Designing a binder for the edge strand and greasy helix of a bacterial phosphatase

The target is a low molecular weight phosphotyrosine protein phosphatase from Actinomycetes, and the sequence shown may be one domain of it. The binder is a 63-residue miniprotein. The site asks for two kinds of chemistry at once. A β-strand offers its backbone for pairing, while the helices beside it present oily side chains that need covering. Charged and polar groups sit around the rim, so a binder must bury grease without stranding charge. The structures and the effect of every swap were inferred with a structure prediction model, from how it scores the interface; none of it was measured.

Target sequence: MTEVAGHHREDLSIDQHLALRTASRRLGEEFSSIYGTETIERFLHSSYDQFATGSTVPNFLPLLAERFARQRLTALARVEGHGDDGRPVVLFLCVHNAGRSQMALGFFEHLAGDAAIAWSGGSEPGVEINPSAVAAMAERGIDISTEYPKPWTDEVSACS

Starting binder sequence: QPPRLKIFPLYISVSEDEDGTKTMEFYARYEYPDDDDLKRAYLSIIFDKNGKIIKIKVDPIPN

Folding the sequences together gives this model.
Amino acid sequence: MTEVAGHHREDLSIDQHLALRTASRRLGEEFSSIYGTETIERFLHSSYDQFATGSTVPNFLPLLAERFARQRLTALARVEGHGDDGRPVVLFLCVHNAGRSQMALGFFEHLAGDAAIAWSGGSEPGVEINPSAVAAMAERGIDISTEYPKPWTDEVSACS
Amino acid sequence: QPPRLKIFPLYISVSEDEDGTKTMEFYARYEYPDDDDLKRAYLSIIFDKNGKIIKIKVDPIPN
């Protein structure tokens, strides 16, 4: 177990452990026809590690890790020729993934529904989505308040 | 491979026509495959009433 400077926990709490096991099971249900448990857990834990270095709210880390791992596994599956249902893929990018790219994603998903896939990412992801972007989209009836800044990854870049 | 569409939006506008056709317009930077030079363009994505993309228009702005 590692205790890094600051308030990083040296061990996962029991609640975090259970949340990650639940996330692994959910991802397994989605991807078990394509990927084995070892691959799913590898993506989940690397996604967790991505956010652990930049977050001060550890209780949300398993949820963010699951959402990010799902995106990465979806992208990887499409690159490898699995699960490609012919839907187009669009990638919206900016530096922090906290404003313009998130608003673009919100509009795109509102217009496209299930007919296309889009993702967003940042080259230097921020800590949280900009409240001004959330407010601007809410005025248009689009809720992006649950979005989170994230980097784009090799599999996502290759897919788009 | 299908065209990769990486969009770095600077300005975004959306509209809907009476027939349910929807348009998402961008002033944006974008990246072509195998060209690491980001170019500016006016882009339009046009959706039918069910959300299916029916046209993508890219009007590059010359350097």
């Amino acid at each position: 177990m590692t205790e890094v400077a600051g308030h990083h926990r040296e061990d996962l709490s029991i609640d975090q452990h259970l949340a990650l096991r639940t996330a692994s099971r959910r991802l397994g249900e989605e991807f078990s026809s394509i990927y084995g448990t070892e691959t799913i857990e590898r993506f989940l834990h690397s996604s967790y590690d991505q956010f652990a270095t930049g977050s001060t709210v550890p209780n949300f880390l398993p949820l963010l890790a699951e959402r990010f791992a799902r995106q990465r596994l979806t992208a990887l599956a499409r690159v490898e020729g699995h699960g490609d249902d012919g839907r187009p893929v669009v990638l919206f990018l900016c530096v922090h993934n906290a404003g313009r790219s998130q608003m673009a994603l919100g509009f795109f998903e509102h217009l496209a529904g299930d007919a296309a896939i889009a993702w967003s990412g940042g080259s230097e992801p921020g800590v949280e989505i900009n409240p001004s972007a959330v407010a601007a989209m809410a005025e248009r009836g689009i809720d992006i308040s649950t979005e989170y800044p994230k980097p784009w990854t090799d599999e996502v870049s290759a897919c788009s | 491979q299908p065209p990769r569409l990486k969009i770095f939006p600077l300005y975004i506008s959306v509209s809907e026509d009476e027939d349910g056709t929807k348009t998402m317009e961008f002033y944006a930077r974008y990246e072509y495959p195998d060209d690491d030079d980001l170019k500016r363009a006016y882009l339009s994505i046009i959706f039918d009433k069910n959300g299916k993309i029916i046209k993508i228009k890219v009007d590059p702005i010359p350097n």

On the target, the strand runs from Val89 to Leu93. Next to it lie helical residues Met103, Ala104, Phe107, Phe108 and Leu111, with Arg100 nearby and a polar stretch from Ser157 to Ser160. The binder's first strand lies along the target strand, with Leu5 and Ile7 pairing through their backbones. Ile12, Val14, Met24, Ile45 and Phe47 cover the helical patch, and Phe26 packs against Phe92. The starting binder is the first working design, and each step below is compared with the working design of the moment.

1. The first swaps are Ile45Val + Lys52Gln. Ile45, on the binder's third strand, packs on the target's Phe108, while Lys52, in a loop, only brushes Ala115. The pair scores far below the working design, which stays as it was. The model no longer settles on a placement for the binder, so there are no new contacts to read. Valine is a slightly smaller oily residue and may fill the space by Phe108 less well, but that alone hardly explains so large a drop.

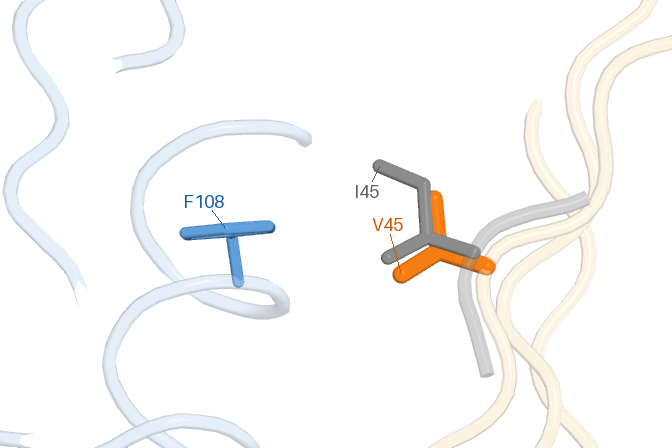
Ile45Val beside the target's Phe108, with the old side chain in gray, the new one in orange and the target's residue in blue. Throughout, dashed lines are the polar contacts of just the one model drawn; the text follows the consensus of the predictions, so the two can differ.

2. Next come Pro3Leu + Lys22Arg. Pro3, in the loop before the first strand, has no lasting contact with the target. Lys22, on the second strand, packs on Leu111 and hydrogen-bonds to its backbone. Together the swaps leave the predicted binding about level, and neither is carried forward. Leu3 now packs on the target's Pro88 and pairs backbone to backbone with Val89, whereas Arg22 keeps the packing but not the hydrogen bond. A gain at one end may be offsetting a loss at the other.

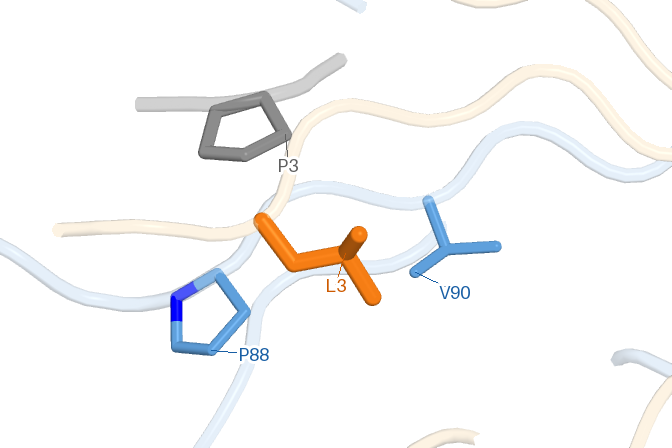
Pro3Leu near the target's Pro88 and Val90, with the old binder laid onto the new pose.

3. Pro3Leu returns, this time with Phe8Ile + Glu31Arg. Phe8, on the first strand, packs on the target's Leu93, and Glu31, on the second, touches nothing steadily. This trio is predicted to bind more tightly, and all three swaps enter the working design. Leu3 makes the same new contacts as before, Ile8 stays on Leu93, and Arg31 has no steady contact. The binder's Lys6 also shifts, giving up Leu93 to reach Ser160 and the backbones of Ser157 and Ser160. The added oily contact at Pro88 probably helps, though the three swaps cannot be separated.

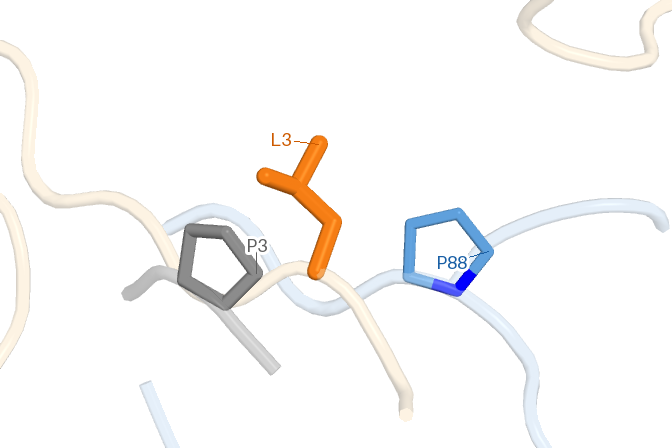
Pro3Leu against the target's Pro88, with the old binder laid onto the new pose.

4. Three swaps follow: Pro9Asp + Leu10Met + Phe47Tyr. Pro9 packs on the target's Arg100 and Ala104, Leu10 grazes Arg100, and Phe47 lies across Phe108, Leu111 and Ala112. The modelled interaction gets much weaker, and the working design is kept. No reliable placement survives, so the contacts cannot say which swap matters. One plausible cost is polarity, since the set puts a charge beside Ala104 and a hydroxyl on a ring that faces oily residues.

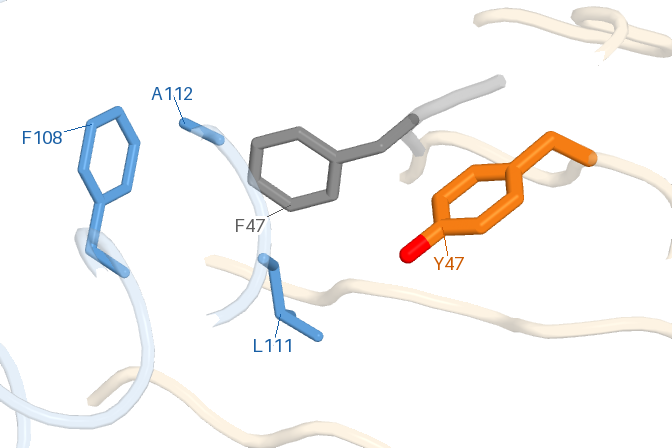
Phe47Tyr near the target's Phe108, Leu111 and Ala112, with the variant laid onto the earlier design's pose.

5. Leu5Met + Pro9Asp + Ile45Val brings back two swaps already seen. Leu5 pairs through its backbone with the target's Val89 and Leu91, Pro9 packs on Arg100 and Ala104, and Ile45 packs on Phe108. The trio scores far below the working design, which does not change. Again the model finds no dependable pose. Pro9Asp and Ile45Val have now each appeared in two sets that fared badly, but never alone, so suspicion is fair and proof is lacking.

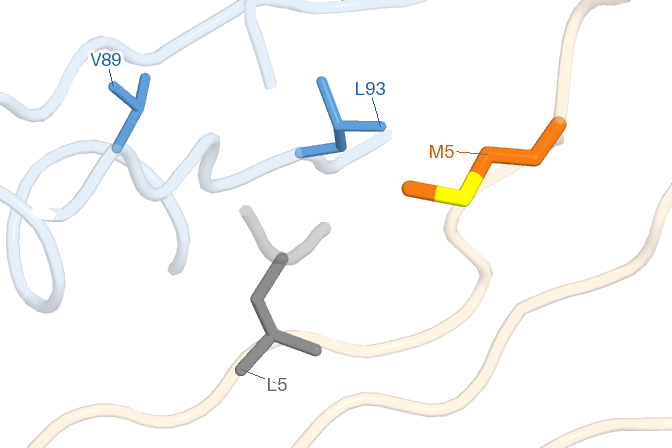
Leu5Met near the target's Val89 and Leu93, with the variant laid onto the earlier design's pose.

6. Here the swaps are Arg4Tyr + Ile8Phe + Val14Leu. Arg4, at the start of the first strand, hydrogen-bonds to the backbone of the target's Ala158 and packs on Cys159 and Ser160. Ile8 sits on Leu93, and Val14 on Phe107 and Leu111. The combination is expected to hurt badly, so nothing is carried forward. Phe8 and Leu14 keep their predecessors' contacts, but Tyr4 leaves for Val79 and Val89, and Lys6 loses its hydrogen bonds to the backbones of Ser157 and Ser160. The lost polar contacts are a likely part of the cost.

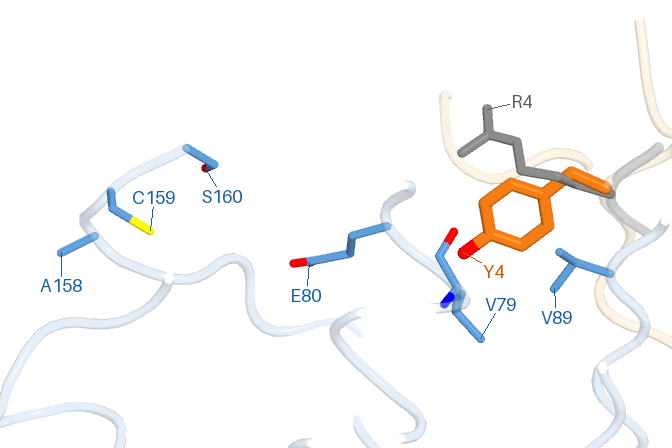
Arg4Tyr among the target's Val79, Glu80, Val89, Ala158, Cys159 and Ser160.

7. Leu3Phe + Phe26Ile changes two oily residues. Leu3 packs on the target's Pro88 and pairs with the backbone of Val89, while Phe26, on the second strand, packs on Phe92. The predicted binding falls a long way, and both residues revert. Phe3 reproduces the contacts of Leu3, but Ile26 hardly reaches Phe92, although the binder's Met24 moves onto it. The weakened contact between two aromatic rings is the clearest difference, and probably contributes.

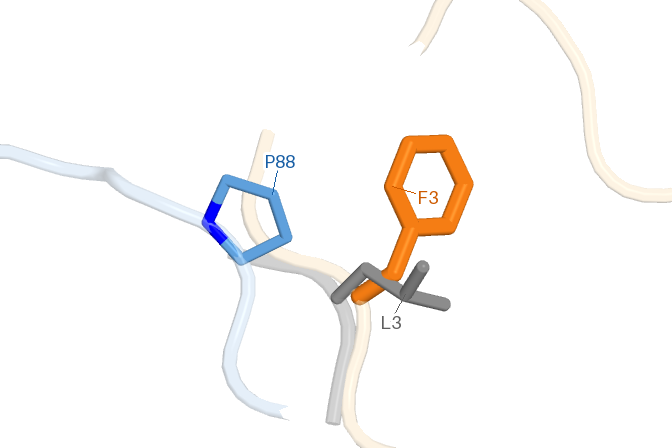
Leu3Phe against the target's Pro88.

8. The next pair is Arg4His + Ile12Phe. Arg4 holds the backbone of the target's Ala158 and packs on Cys159 and Ser160; Ile12, on the first strand, packs on Met103, Ala104 and Phe107. This version scores plainly below the working design, which stands. His4 finds the backbone of Cys159 and adds Val89, and Phe12 keeps all three of its neighbors. Around them, Lys6 loses its contacts with Ser160, and Pro9 comes off Ala104. The larger ring at position 12 may crowd the patch, but the contacts do not settle it.

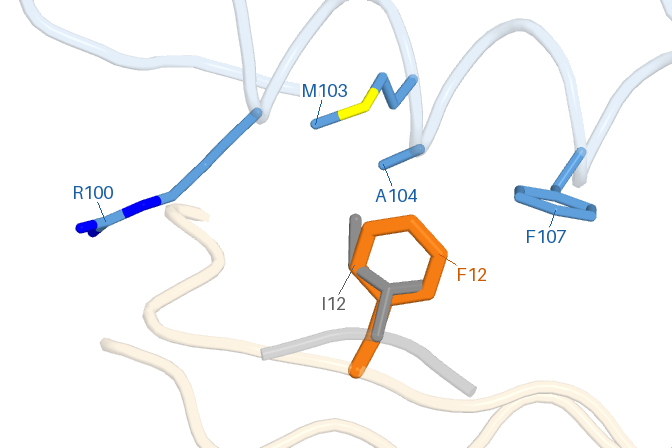
Ile12Phe among the target's Arg100, Met103, Ala104 and Phe107.

9. The same two positions change again in Arg4Trp + Ile12Pro. The old contacts are as in the previous step: Arg4 at Ala158 to Ser160, Ile12 on Met103, Ala104 and Phe107. The modelled interaction becomes far weaker, and neither swap stays. Trp4 touches plenty, packing on Arg78, Val89, Cys159 and Ser160 and hydrogen-bonding to the backbone of Cys159. Pro12 keeps only Phe107, and the pairing of Leu5 with Val89 disappears. Lost oily contact at position 12 is a likely factor.

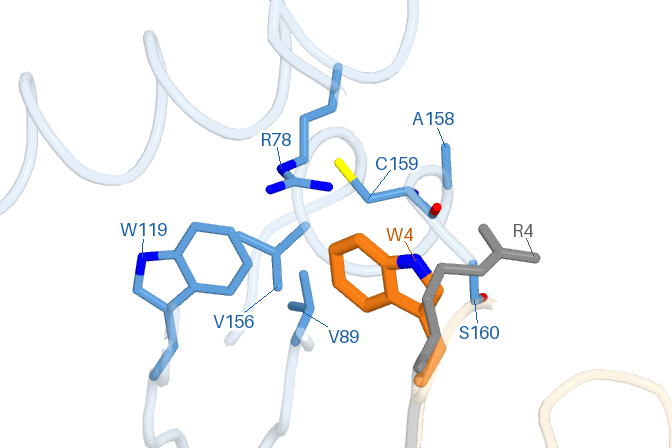
Arg4Trp near the target's Arg78, Val89, Trp119, Val156, Ala158, Cys159 and Ser160.

10. Pro9Glu + Gly51Val tests another acid at position 9. Pro9 packs on the target's Arg100 and Ala104, and Gly51, in a loop, lightly grazes Leu111, Ala112 and Ala115. The pair is predicted to bind much more weakly, leaving the working design intact. No trustworthy pose remains to inspect. An acid might be expected to like Arg100, yet neither Asp nor Glu has appeared in a set that holds up here. Valine's extra bulk at 51 could equally be to blame.

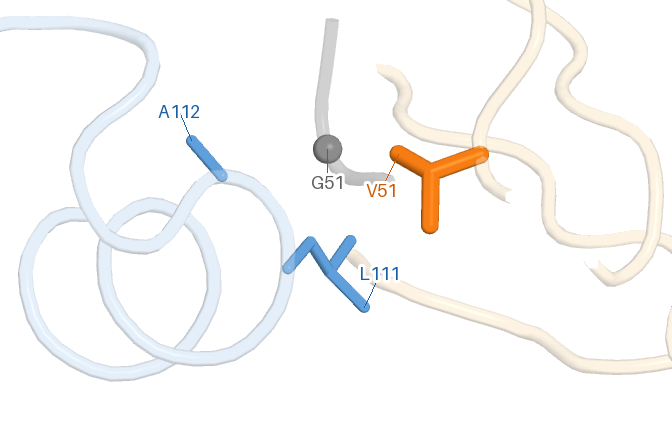
Gly51Val near the target's Leu111 and Ala112, with the variant laid onto the earlier design's pose.

11. Lys6Ile + Pro33Gly trades a charge for grease. Lys6, on the first strand, packs on the target's Leu91, Ser157 and Ser160 and hydrogen-bonds to the backbones of both serines. Pro33, in a loop, just skims Ser160. This pair scores above the working design and becomes the new one. Ile6 packs on Leu91, Leu93 and Ser160, while Gly33 skims Ser160 as before. Pro9 also gains a hydrogen bond from its own backbone to Arg100. An uncharged side chain probably suits the two leucines better, enough to outweigh the lost hydrogen bonds, though Pro33Gly may share the credit.

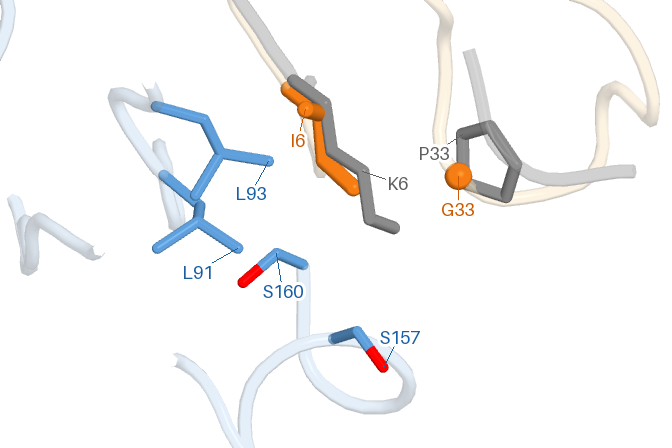
Lys6Ile and Pro33Gly near the target's Leu91, Leu93, Ser157 and Ser160.

12. Now come Leu5Ile + Ile6Trp + Gly51Met. Leu5 pairs with the backbones of the target's Val89 and Leu91, Ile6 packs on Leu91, Leu93 and Ser160, and Gly51 grazes the helix around Leu111. The set is expected to hurt severely and is dropped. Locally it gains contacts: Ile5 adds Val90, Trp6 adds Trp152, and Met51 packs on Leu111 and Ala112. But Arg4 loses Ala158, Cys159 and Ser160. The bulk of tryptophan next door may be what displaces it.

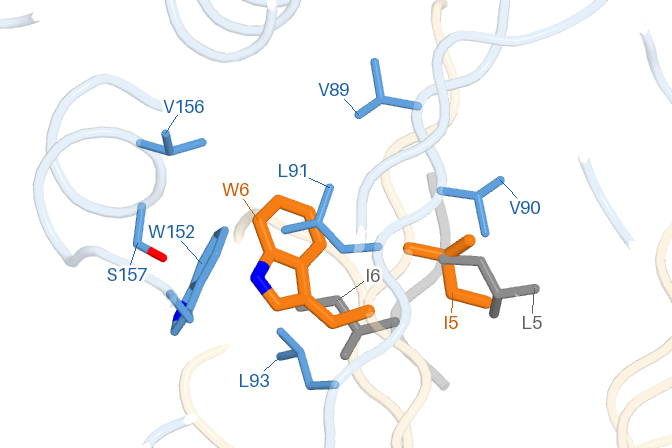
Leu5Ile and Ile6Trp among the target's Val89, Val90, Leu91, Leu93, Trp152, Val156 and Ser157.

13. Ile8Phe + Phe26Leu revisits two positions. Ile8 packs on the target's Leu93 and Phe26 on Phe92. Predicted binding drops sharply, and the working design keeps both old residues. Phe8 still covers Leu93, but Leu26 hardly meets Phe92, much as isoleucine did there. Arg4 swings away from Ala158, Cys159 and Ser160 to Val79. Losing the aromatic ring at 26 is again a reasonable suspect, though the shift of Arg4 may matter as much.

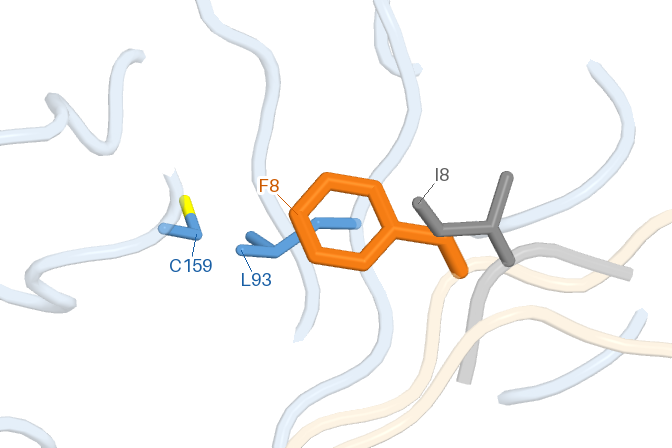
Ile8Phe near the target's Leu93 and Cys159.

14. Ile7Pro + Lys22Pro places a proline in each of two strands. Ile7 packs on the target's Val90 and Phe92 and pairs with the backbones of Leu91 and Leu93. Lys22 packs on Leu111 and hydrogen-bonds to its backbone. The result scores far below the working design, which is retained, and the model offers no firm placement. Proline lacks the backbone N–H that strands use for pairing, so it is probably a poor fit in either strand.

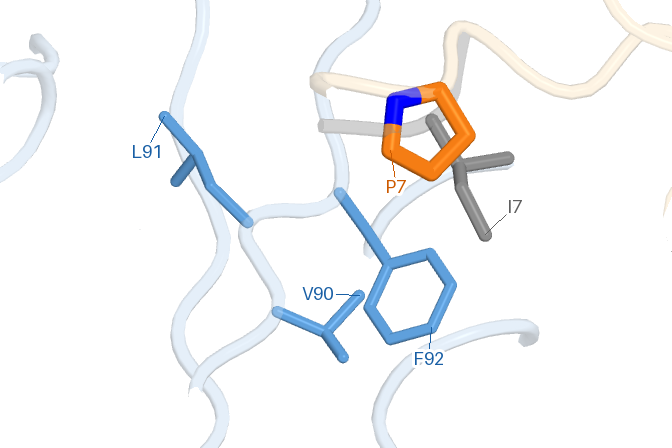
Ile7Pro beside the target's Val90, Leu91 and Phe92.

15. Three isoleucines change in Ile6Met + Ile7Ser + Ile12Val. Ile6 packs on the target's Leu91, Leu93 and Ser160, Ile7 on Val90 and Phe92, and Ile12 on Met103, Ala104 and Phe107. The modelled interaction weakens greatly, so all three are restored. Met6 loses Ser160, and Val12 loses Met103. Ser7 keeps its backbone pairing but no longer packs on Val90 or Phe92. Putting a small polar group where an oily one was buried is likely one cost among several.

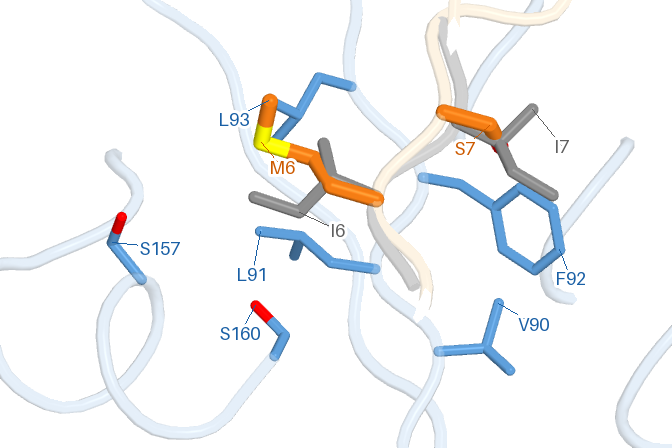
Ile6Met and Ile7Ser among the target's Val90, Leu91, Phe92, Leu93, Ser157 and Ser160.

16. Leu5Phe + Met24Gln affects the strand and the helical patch. Leu5 pairs with the backbones of the target's Val89 and Leu91; Met24, on the second strand, packs on Phe107, Phe108 and Leu111. Much weaker binding is predicted, and the pair is set aside. Phe5 keeps the pairing and adds Val90. Gln24 gains a hydrogen bond to the backbone of Ala104 but loses Leu111, and Arg4 lets go of Ala158 and Cys159. Polar glutamine probably suits this oily patch less well than methionine.

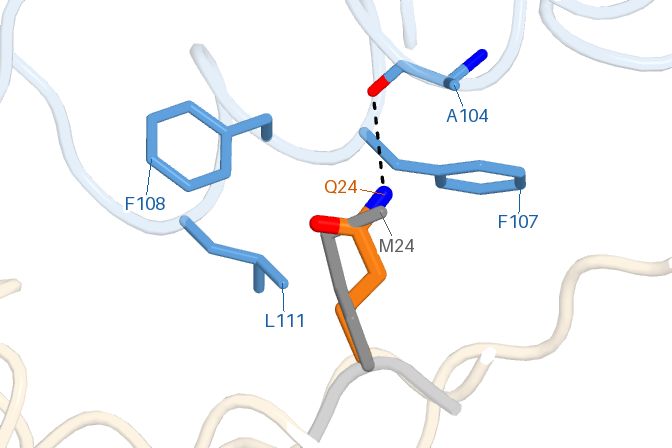
Met24Gln among the target's Ala104, Phe107, Phe108 and Leu111.

17. The swaps here are Arg4Gln + Gly33Arg + Phe47Met. Arg4 holds the backbone of the target's Ala158 and packs on Cys159 and Ser160, Gly33 skims Ser160, and Phe47 packs on Phe108, Leu111 and Ala112. The trio scores clearly below the working design, though not drastically so, and is not adopted. Arg33 gains a hydrogen bond to the backbone of Ser157. Gln4 moves to Val79 and Val89, and Met47 loses Phe108. The new polar contact apparently does not make up for those losses.

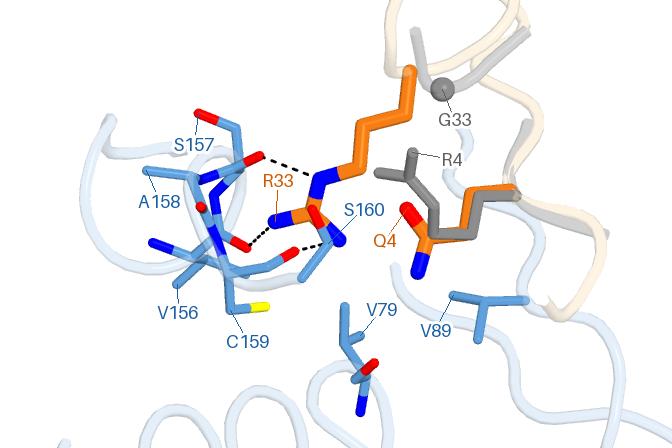
Arg4Gln and Gly33Arg near the target's Val79, Val89, Val156, Ser157, Ala158, Cys159 and Ser160.

The best design overall is the one reached at step 11. It differs from the start by Pro3Leu, Lys6Ile, Phe8Ile, Glu31Arg and Pro33Gly, and is predicted to bind far more tightly. In its final pose, Arg31 hydrogen-bonds to the backbone of the target's Ser160.

Final binder sequence: QPLRLIIIPLYISVSEDEDGTKTMEFYARYRYGDDDDLKRAYLSIIFDKNGKIIKIKVDPIPN

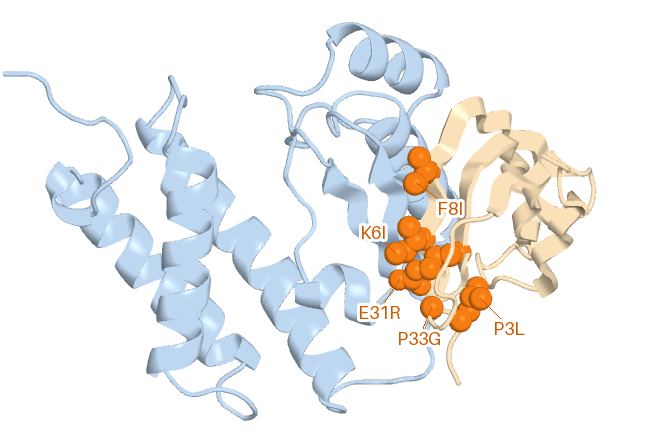
The whole final complex, with the target in pale blue, the binder in pale orange and the side chains that differ from the start as orange spheres.

What does this target want from a binder? The predictions favor a first strand that pairs with the target's Val89 to Leu93 and carries oily, medium-sized side chains. Leucine at 3 and isoleucine at 6 arrived in sets that improved the score, and isoleucine at 7 covers Val90 and Phe92. Prolines within the strands are best avoided. Position 4 seems to want arginine, reaching the backbone of Ala158: tyrosine, histidine, tryptophan and glutamine all came in sets that scored lower, even when they made new contacts.

Over the helical patch, the predictions favor isoleucine at 12, methionine at 24 and phenylalanine at 47, with phenylalanine at 26 facing Phe92. Polar groups here, and smaller or reshaped oily ones, came with losses. Proline at 9 looks worth keeping, since acids there never appeared in a set that held up, and so do isoleucine at 45 and glycine at 51. Most of these swaps were tried only in company, so they are leads rather than verdicts. The broader lesson is that an added contact is no guarantee: several variants gained one locally while a neighbor lost its grip.